The starting design is a 120-residue nanobody (VHH) that sits against a mostly loop-built surface of a DUF5675 domain-containing protein from Bacteroidota, touching it through CDR2, CDR3 and some framework. All structures and binding effects here are inferred by computation, and none has been measured.

Target sequence: MVVVLNRSYFPEGTQGFLEWNGILVCYTIELPWLENQRRISCIPEGEYVLQKRFSPKFKWHLHLQNVPGRDFILIHPANDATKELLGCIAPLTIQTGIGKGSGSRKALEKLKAIVYKALANNEEVKIRIQSKKIVL

Starting nanobody: EVQVVESGGGLVQPGGSLRLSCAASGFPPSGRVLVFGWYRQAPGNQHERVAIIVEDGDKFYPDSVKGRFTISRDNAKNTGYLQMNSLKSEDTAVYYCAALIYGRPRTWYWGQGTQVTVSS

This is the structural model for those sequences.
């Protein structure tokens, strides 16, 4: 199973949308691309294995595996990238500005419903992170 | 109020050099510059980042300027610098300094831009 994150880069933050089988799942926010630097940058484009993770702060969420030069890159709830993120991905129901939005917990539950079902069936799940393609 | 002020633009012949400066000031005592960045925009083109330097001194350049441009910073003065060598006509643009200032939220501040013209 592959979920596809299509990104658009801005100095203030990174916005995106997640699709599965061509169907929109949710929007996303991340930090700006600043050369994969810890705590200030989003992570590199590529494919990453997703695993379930639990923590007291975020409850059940998602953990991206083997991100170059980074540790604990998660998909977890947040509505403002520059206030709440240090390199993680936050799903959103509504984008309200660059790196900002609302309904992050609702969006995470929608993503978890798809991903956790596949994981429960012993299916590997990957997230593919790429630039949004511009049609000329 | 936070201010970012560039200087050092001008007219130069191909193969020449210029040094741009970027002074950041007016942030609270707990603030500091996390990133200095230099961006350029030529008429009809999109914004291009030409250098960044992070707090610990690591530097990053696109291929278009790598080996010709050098970014540096003086943390005591809260000032960033861009040394531009072996300038080409395609380097002609308005050059903007940007500074990412520590805080919640972390916030980018932009200079007004300085013109660099490379012409014989």
């Amino acid at each position: 199973m592959v979920v596809v994150l299509n990104r658009s880069y801005f100095p203030e933050g990174t916005q995106g949308f997640l699709e599965w089988n061509g169907i929109l799942v949710c929007y996303t926010i991340e930090l700006p691309w600043l050369e994969n630097q810890r705590r200030i940058s989003c992570i590199p484009e590529g494919e990453y294995v997703l695993q379930k993770r639990f923590s007291p702060k975020f409850k059940w969420h998602l953990h991206l595996q083997n991100v170059p030069g980074r540790d604990f890159i998660l998909i977890h709830p947040a509505n403002d990238a520059t206030k709440e993120l240090l390199g993680c991905i936050a799903p959103l129901t509504i984008q309200t500005g660059i790196g900002k939005g609302s309904g992050s917990r609702k969006a995470l539950e929608k993503l978890k419903a798809i991903v956790y079902k596949a994981l429960a069936n012993n299916e590997e799940v990957k997230i593919r992170i790429q630039s949004k393609k511009i049609v000329l | 109020e936070v201010q970012v002020v560039e200087s050092g633009g001008g007219l130069v012949q191909p193969g020449g050099s210029l040094r741009l400066s970027c002074a950041a000031s007016g942030f609270p005592p707990s603030g500091r510059v996390l990133v200095f960045g230099w961006y350029r925009q030529a008429p009809g083109n999109q914004h291009e980042r030409v250098a960044i330097i992070v707090e610990d001194g690591d530097k990053f350049y696109p291929d278009s300027v790598k080996g010709r441009f050098t970014i540096s910073r003086d943390n005591a003065k809260n000032t960033g610098y861009l040394q531009m060598n072996s300038l080409k006509s395609e380097d002609t643009a308005v050059y903007y300094c940007a500074a990412l200032i520590y805080g919640r939220p972390r916030t980018w501040y932009w200079g007004q831009g300085t013109q660099v013209t490379v012409s014989s």

Numbering runs sequentially along each chain, with no antibody scheme. From the binder's framework, Arg49 forms a salt bridge with target Glu35 and a hydrogen bond to the Trp33 backbone, while Trp110 rests on target Pro11. In CDR2, Ile52 lies against target Leu34 and Glu35, and Phe60 against Glu35 and Gln37.

In CDR3, Arg104 hydrogen-bonds to the backbone of target Lys83, and Pro105 leans on the helical residues Thr82 and Lys83. Binder Arg106 hydrogen-bonds to the target backbone at Arg39, Thr82 and Leu85. Binder Trp108 does the same at Pro11 and also covers Leu34. Each mutant is built on, and compared with, the best design so far, which I'll call the working design.

The first mutant is Phe60→Arg, replacing the CDR2 ring that lies on target Glu35 and Gln37. The binder bearing it is predicted to engage the target less tightly than the working design does. Arg60 cannot be placed reliably. An arginine near a glutamate looks attractive on paper, but a flexible, charged chain probably makes a poor replacement for a flat, nonpolar face.

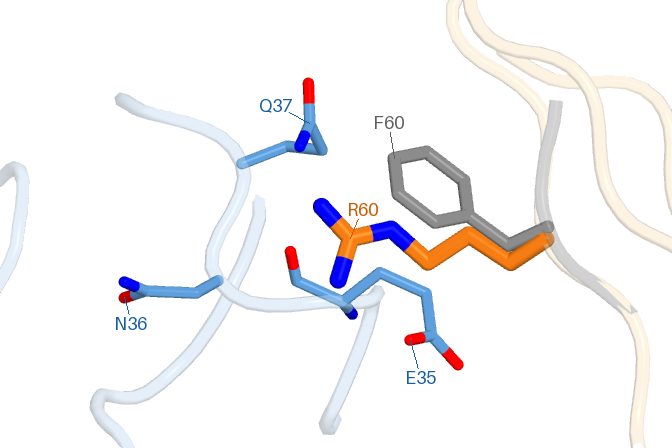
Phe60→Arg is overlaid on the earlier design's pose, with the old side chain in gray, the new one in orange, and target Glu35, Asn36 and Gln37 in blue. Throughout, dashed lines are the polar contacts of just the one model drawn; a bond that most other predictions lack is treated as absent in the text.

In CDR3, Arg106→Ile changes the residue that bonds to the backbone of target Arg39, Thr82 and Leu85. Given this substitution, predicted binding drops. The model offers no trustworthy position for the isoleucine, but its side chain cannot donate hydrogen bonds, so losing those links is the likely cost.

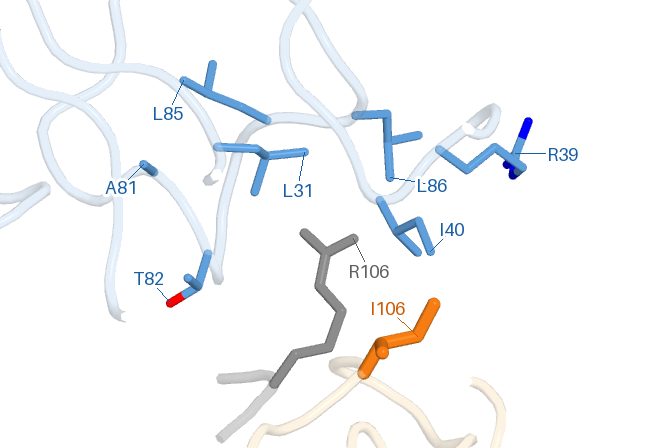
Arg106→Ile is shown with target residues including Arg39, Thr82 and Leu85.

Phe60→Tyr adds a hydroxyl to the binder ring resting on target Glu35 and Gln37. The change decreases the computed affinity. The tyrosine's placement is uncertain, so contacts can't explain why so small an addition hurts. One possibility is that the hydroxyl gives up water without enough in return.

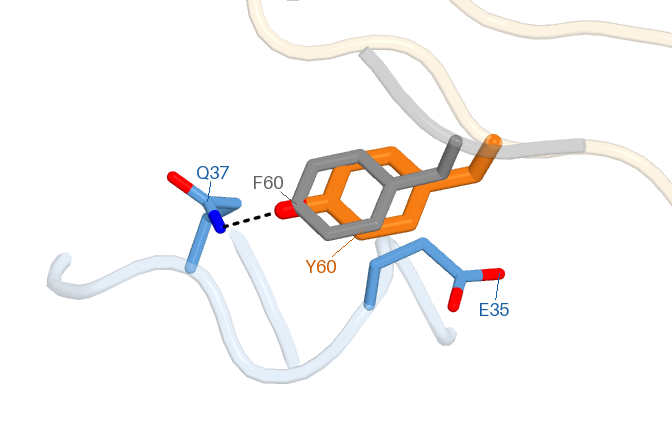
Phe60→Tyr appears beside target Glu35 and Gln37.

Arg106→Gly removes the whole side chain from the binder position that reaches target Arg39, Thr82 and Leu85. Against the working design, the predicted outcome is a loss. No dependable pose emerges. Glycine has nothing to span those stretches of backbone with, and it may also make CDR3 floppier.

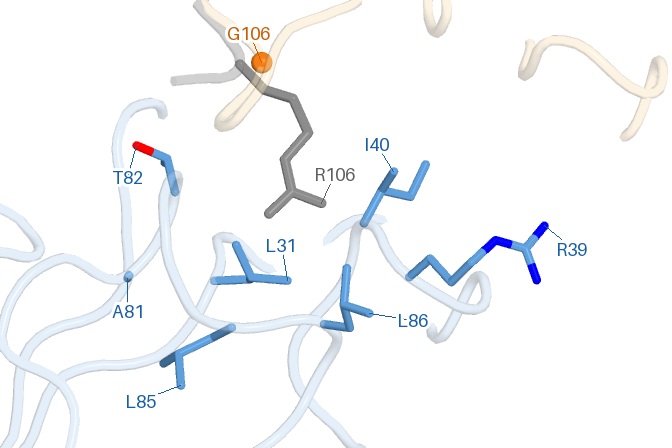
Arg106→Gly is superimposed on the earlier pose, near target Arg39, Thr82 and Leu85.

Further along CDR3, Trp108→Met replaces the residue that covers target Leu34 and hydrogen-bonds to the Pro11 backbone. The modelled interface is plausibly less stable afterward. Where the methionine sits is unclear. It is hydrophobic too, but a thin, flexible chain presumably can't supply the broad, rigid surface of an indole.

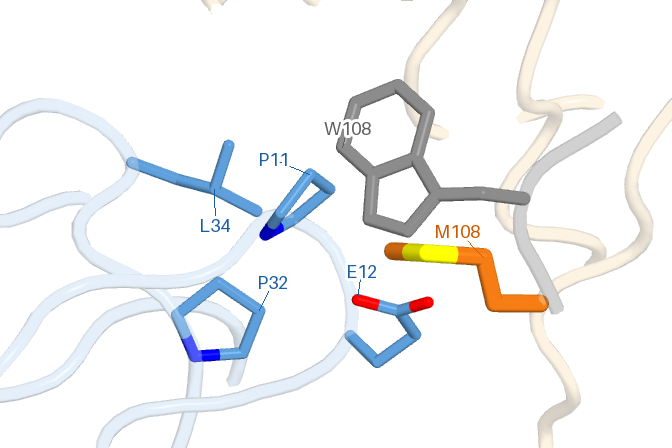
Trp108→Met is drawn with target Pro11, Glu12, Pro32 and Leu34.

Arg106→Tyr puts a polar aromatic where the binder's arginine meets the backbone of target Arg39, Thr82 and Leu85. It is predicted to yield a looser binder. The new contacts can't be assigned with confidence, though a lone hydroxyl seems unlikely to stand in for a guanidinium group, which donates hydrogen bonds in several directions.

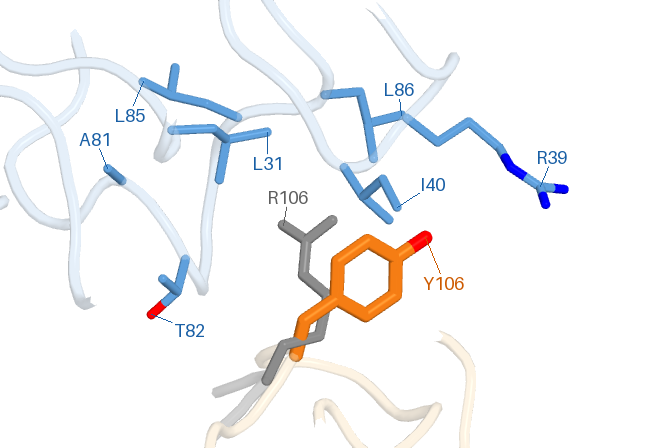
Arg106→Tyr is seen among target residues including Arg39, Ile40, Thr82 and Leu85.

Back in CDR2, Phe60→His swaps the ring on target Glu35 and Gln37 for a smaller, more polar one. This mutant is expected to hold the target less tightly than the working design, which is still the starting sequence. Histidine finds no well-defined pose. My inference is that being flat and aromatic isn't enough here.

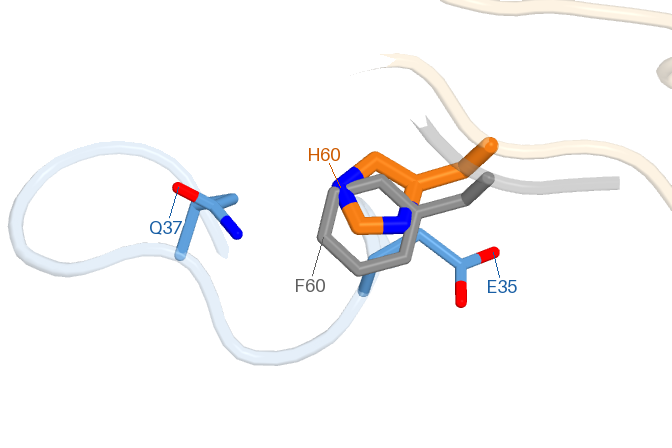
Phe60→His is shown next to target Glu35 and Gln37.

Thr107→Arg alters a CDR3 residue that has no consistent contact with the target. Predicted binding rises sharply, and this mutant becomes the working design.

Arg107 ends up near target Lys83, a like-charge pairing that doesn't explain the gain. Elsewhere, binder Tyr39 now meets target Pro11, and binder Trp110 both lies against and hydrogen-bonds to target Glu12. Meanwhile, the binder gives up the contact of Ile52 with target Glu35, that of Pro105 with Thr82, and the hydrogen bond from Trp108 to Pro11. The substitution may act indirectly, shifting CDR3 so that the framework settles better on the target's Pro11–Glu12 loop.

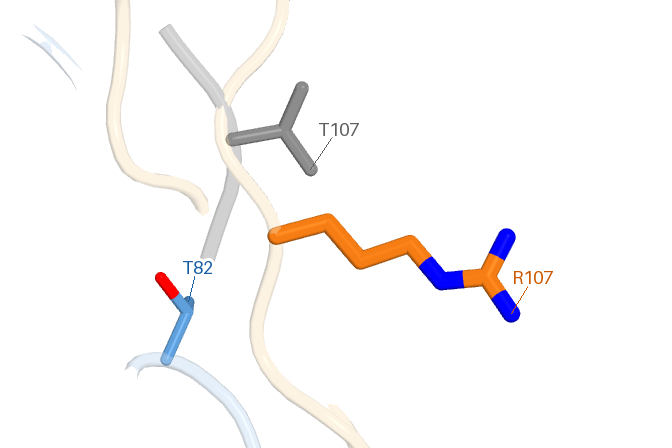
Thr107→Arg is pictured with target Thr82.

With Arg107 in place, Phe60→Arg comes up again, and the binder's phenylalanine still lies on target Glu35 and Gln37 beforehand. The change greatly decreases predicted affinity. Once more the arginine has no reliable placement, which suggests that the rearranged interface still depends on the ring.

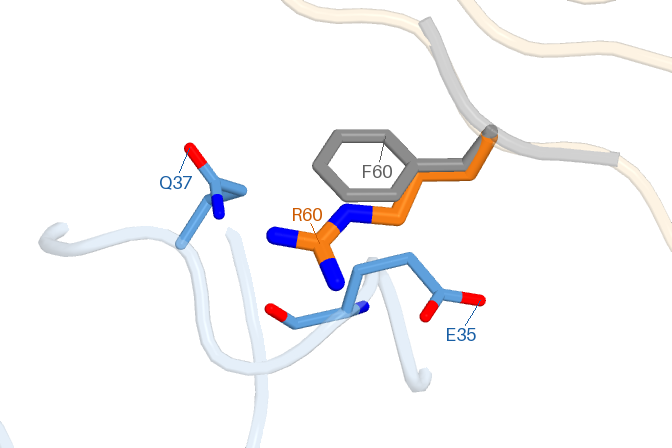
Phe60→Arg is laid over the earlier design's pose beside target Glu35 and Gln37.

Phe60→Thr tries a short, branched, polar residue in place of the same ring on target Glu35 and Gln37. Compared with the working design, the computed result is a large loss. The geometry is unresolved, but threonine is probably too small and too polar to cover what phenylalanine covers.

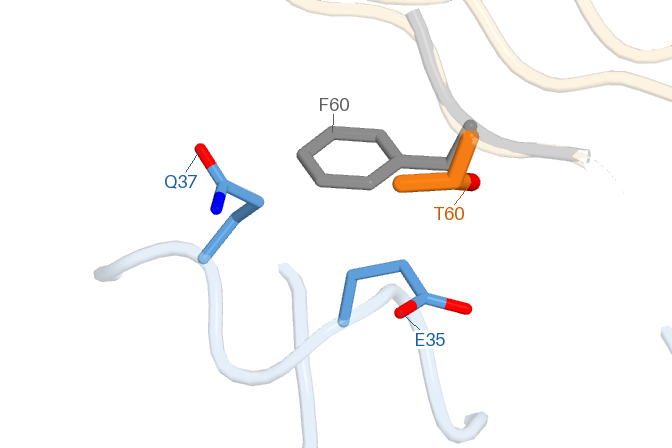
Phe60→Thr is superimposed on the earlier pose with target Glu35 and Gln37.

Arg106→Tyr also returns in the Arg107 background, where binder Arg106 retains its bonds to the backbone of target Arg39, Thr82 and Leu85. The interface is predicted to be far less stable after the swap. The tyrosine again can't be positioned with any certainty. Apparently an arginine next door cannot take over the job, so the position seems to matter as well as the charge.

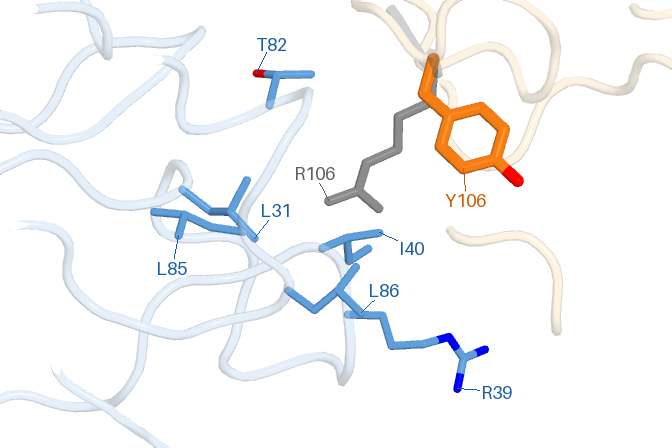
Arg106→Tyr is overlaid on the earlier pose among target residues including Arg39, Thr82 and Leu85.

Pro105→Tyr replaces the CDR3 proline that leans on target Lys83. It yields a tighter binder in the prediction and joins Arg107 in the working design.

Tyr105 lies against the same lysine. In addition, binder Val35 in CDR1 now touches target Ile40, and binder Arg107 is no longer close to the positive charge of Lys83. Exchanging a constrained proline for a longer residue may let the loop relax, easing that repulsion and closing a hydrophobic contact.

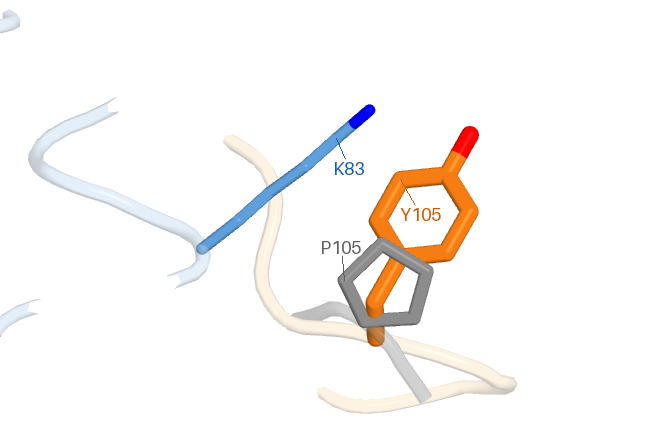
Pro105→Tyr is shown against target Lys83.

Asp58→Lys reverses the charge of a CDR2 residue that only grazes target Gln37. The binder carrying it is predicted to engage the target more tightly than the working design does, so Lys58 is kept. The lysine likewise just brushes Gln37, leaving the gain unexplained by contacts. Longer-range electrostatics is a reasonable guess, since that target loop also carries the acidic Glu35.

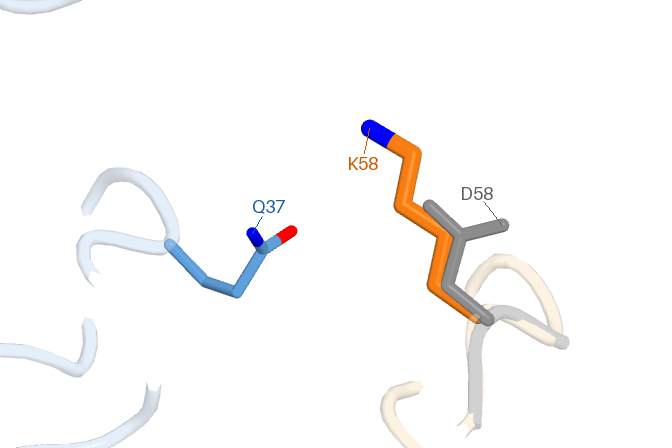
Asp58→Lys appears with target Gln37.

On this updated binder, Phe60→Tyr again modifies the ring lying across target Glu35 and Gln37. Computed binding drops, and phenylalanine stays. This time there is a pose to inspect: Tyr60 keeps both packing contacts and adds a hydrogen bond to Gln37. The contacts alone therefore don't account for the loss. Perhaps desolvating or accommodating the hydroxyl costs more than the bond returns.

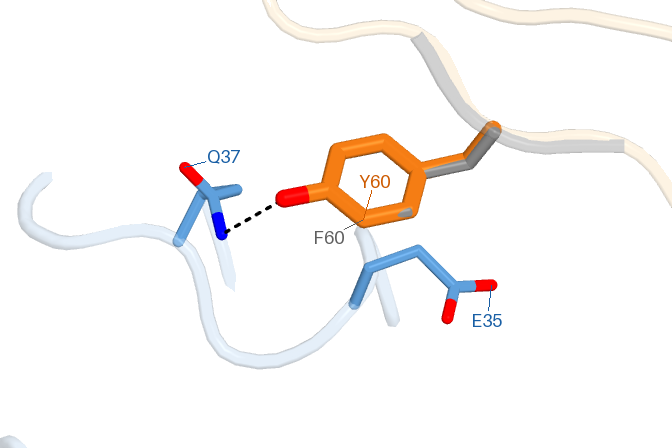
Phe60→Tyr is drawn alongside target Glu35 and Gln37.

Tyr105→Gln trades the binder ring resting on target Lys83 for a flexible amide. Predicted affinity is essentially unchanged, and the working design keeps tyrosine. Gln105 still lies along Lys83 and also hydrogen-bonds to it. That suggests the earlier gain at this position owes more to losing proline, or to having a longer side chain, than to aromaticity.

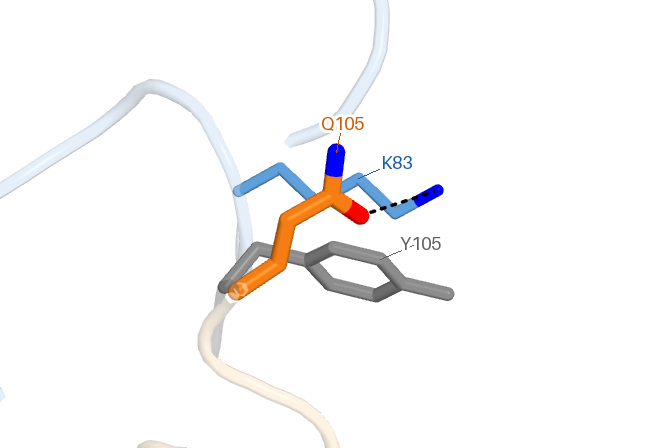
Tyr105→Gln is shown beside target Lys83.

The best design of the series combines Asp58→Lys, Pro105→Tyr and Thr107→Arg. It is predicted to bind far better than the start, and its interface is modelled with confidence.

Final nanobody: EVQVVESGGGLVQPGGSLRLSCAASGFPPSGRVLVFGWYRQAPGNQHERVAIIVEDGKKFYPDSVKGRFTISRDNAKNTGYLQMNSLKSEDTAVYYCAALIYGRYRRWYWGQGTQVTVSS

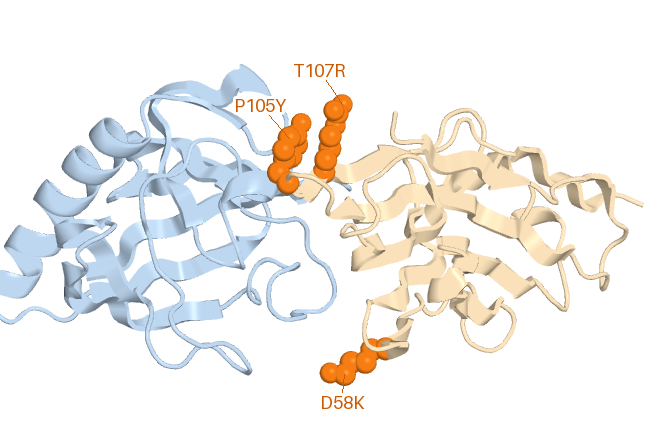
The whole final complex shows the target in pale blue and the binder in pale orange, with the substituted Lys58, Tyr105 and Arg107 side chains as orange spheres.

For this target, the predictions favor a binder anchored by Phe60 on target Glu35 and Gln37, Arg106 bonded to the backbone of Arg39, Thr82 and Leu85, and Trp108 over Glu12 and Leu34. Supporting positions, never varied here, surround them. Binder Arg49 pairs with target Glu35, Ile52 meets Leu34, Tyr39 and Trp110 cover the Pro11–Glu12 loop, and binder Val35, Val54 and Leu100 gather around target Ile40.

At the binder's more adjustable positions, the predictions prefer arginine over threonine at 107, lysine over aspartate at 58, and either tyrosine or glutamine over proline at 105. They argue against giving up the guanidinium at 106, trading the indole at 108 for methionine, or putting a more polar residue at 60, even one that offers an extra hydrogen bond.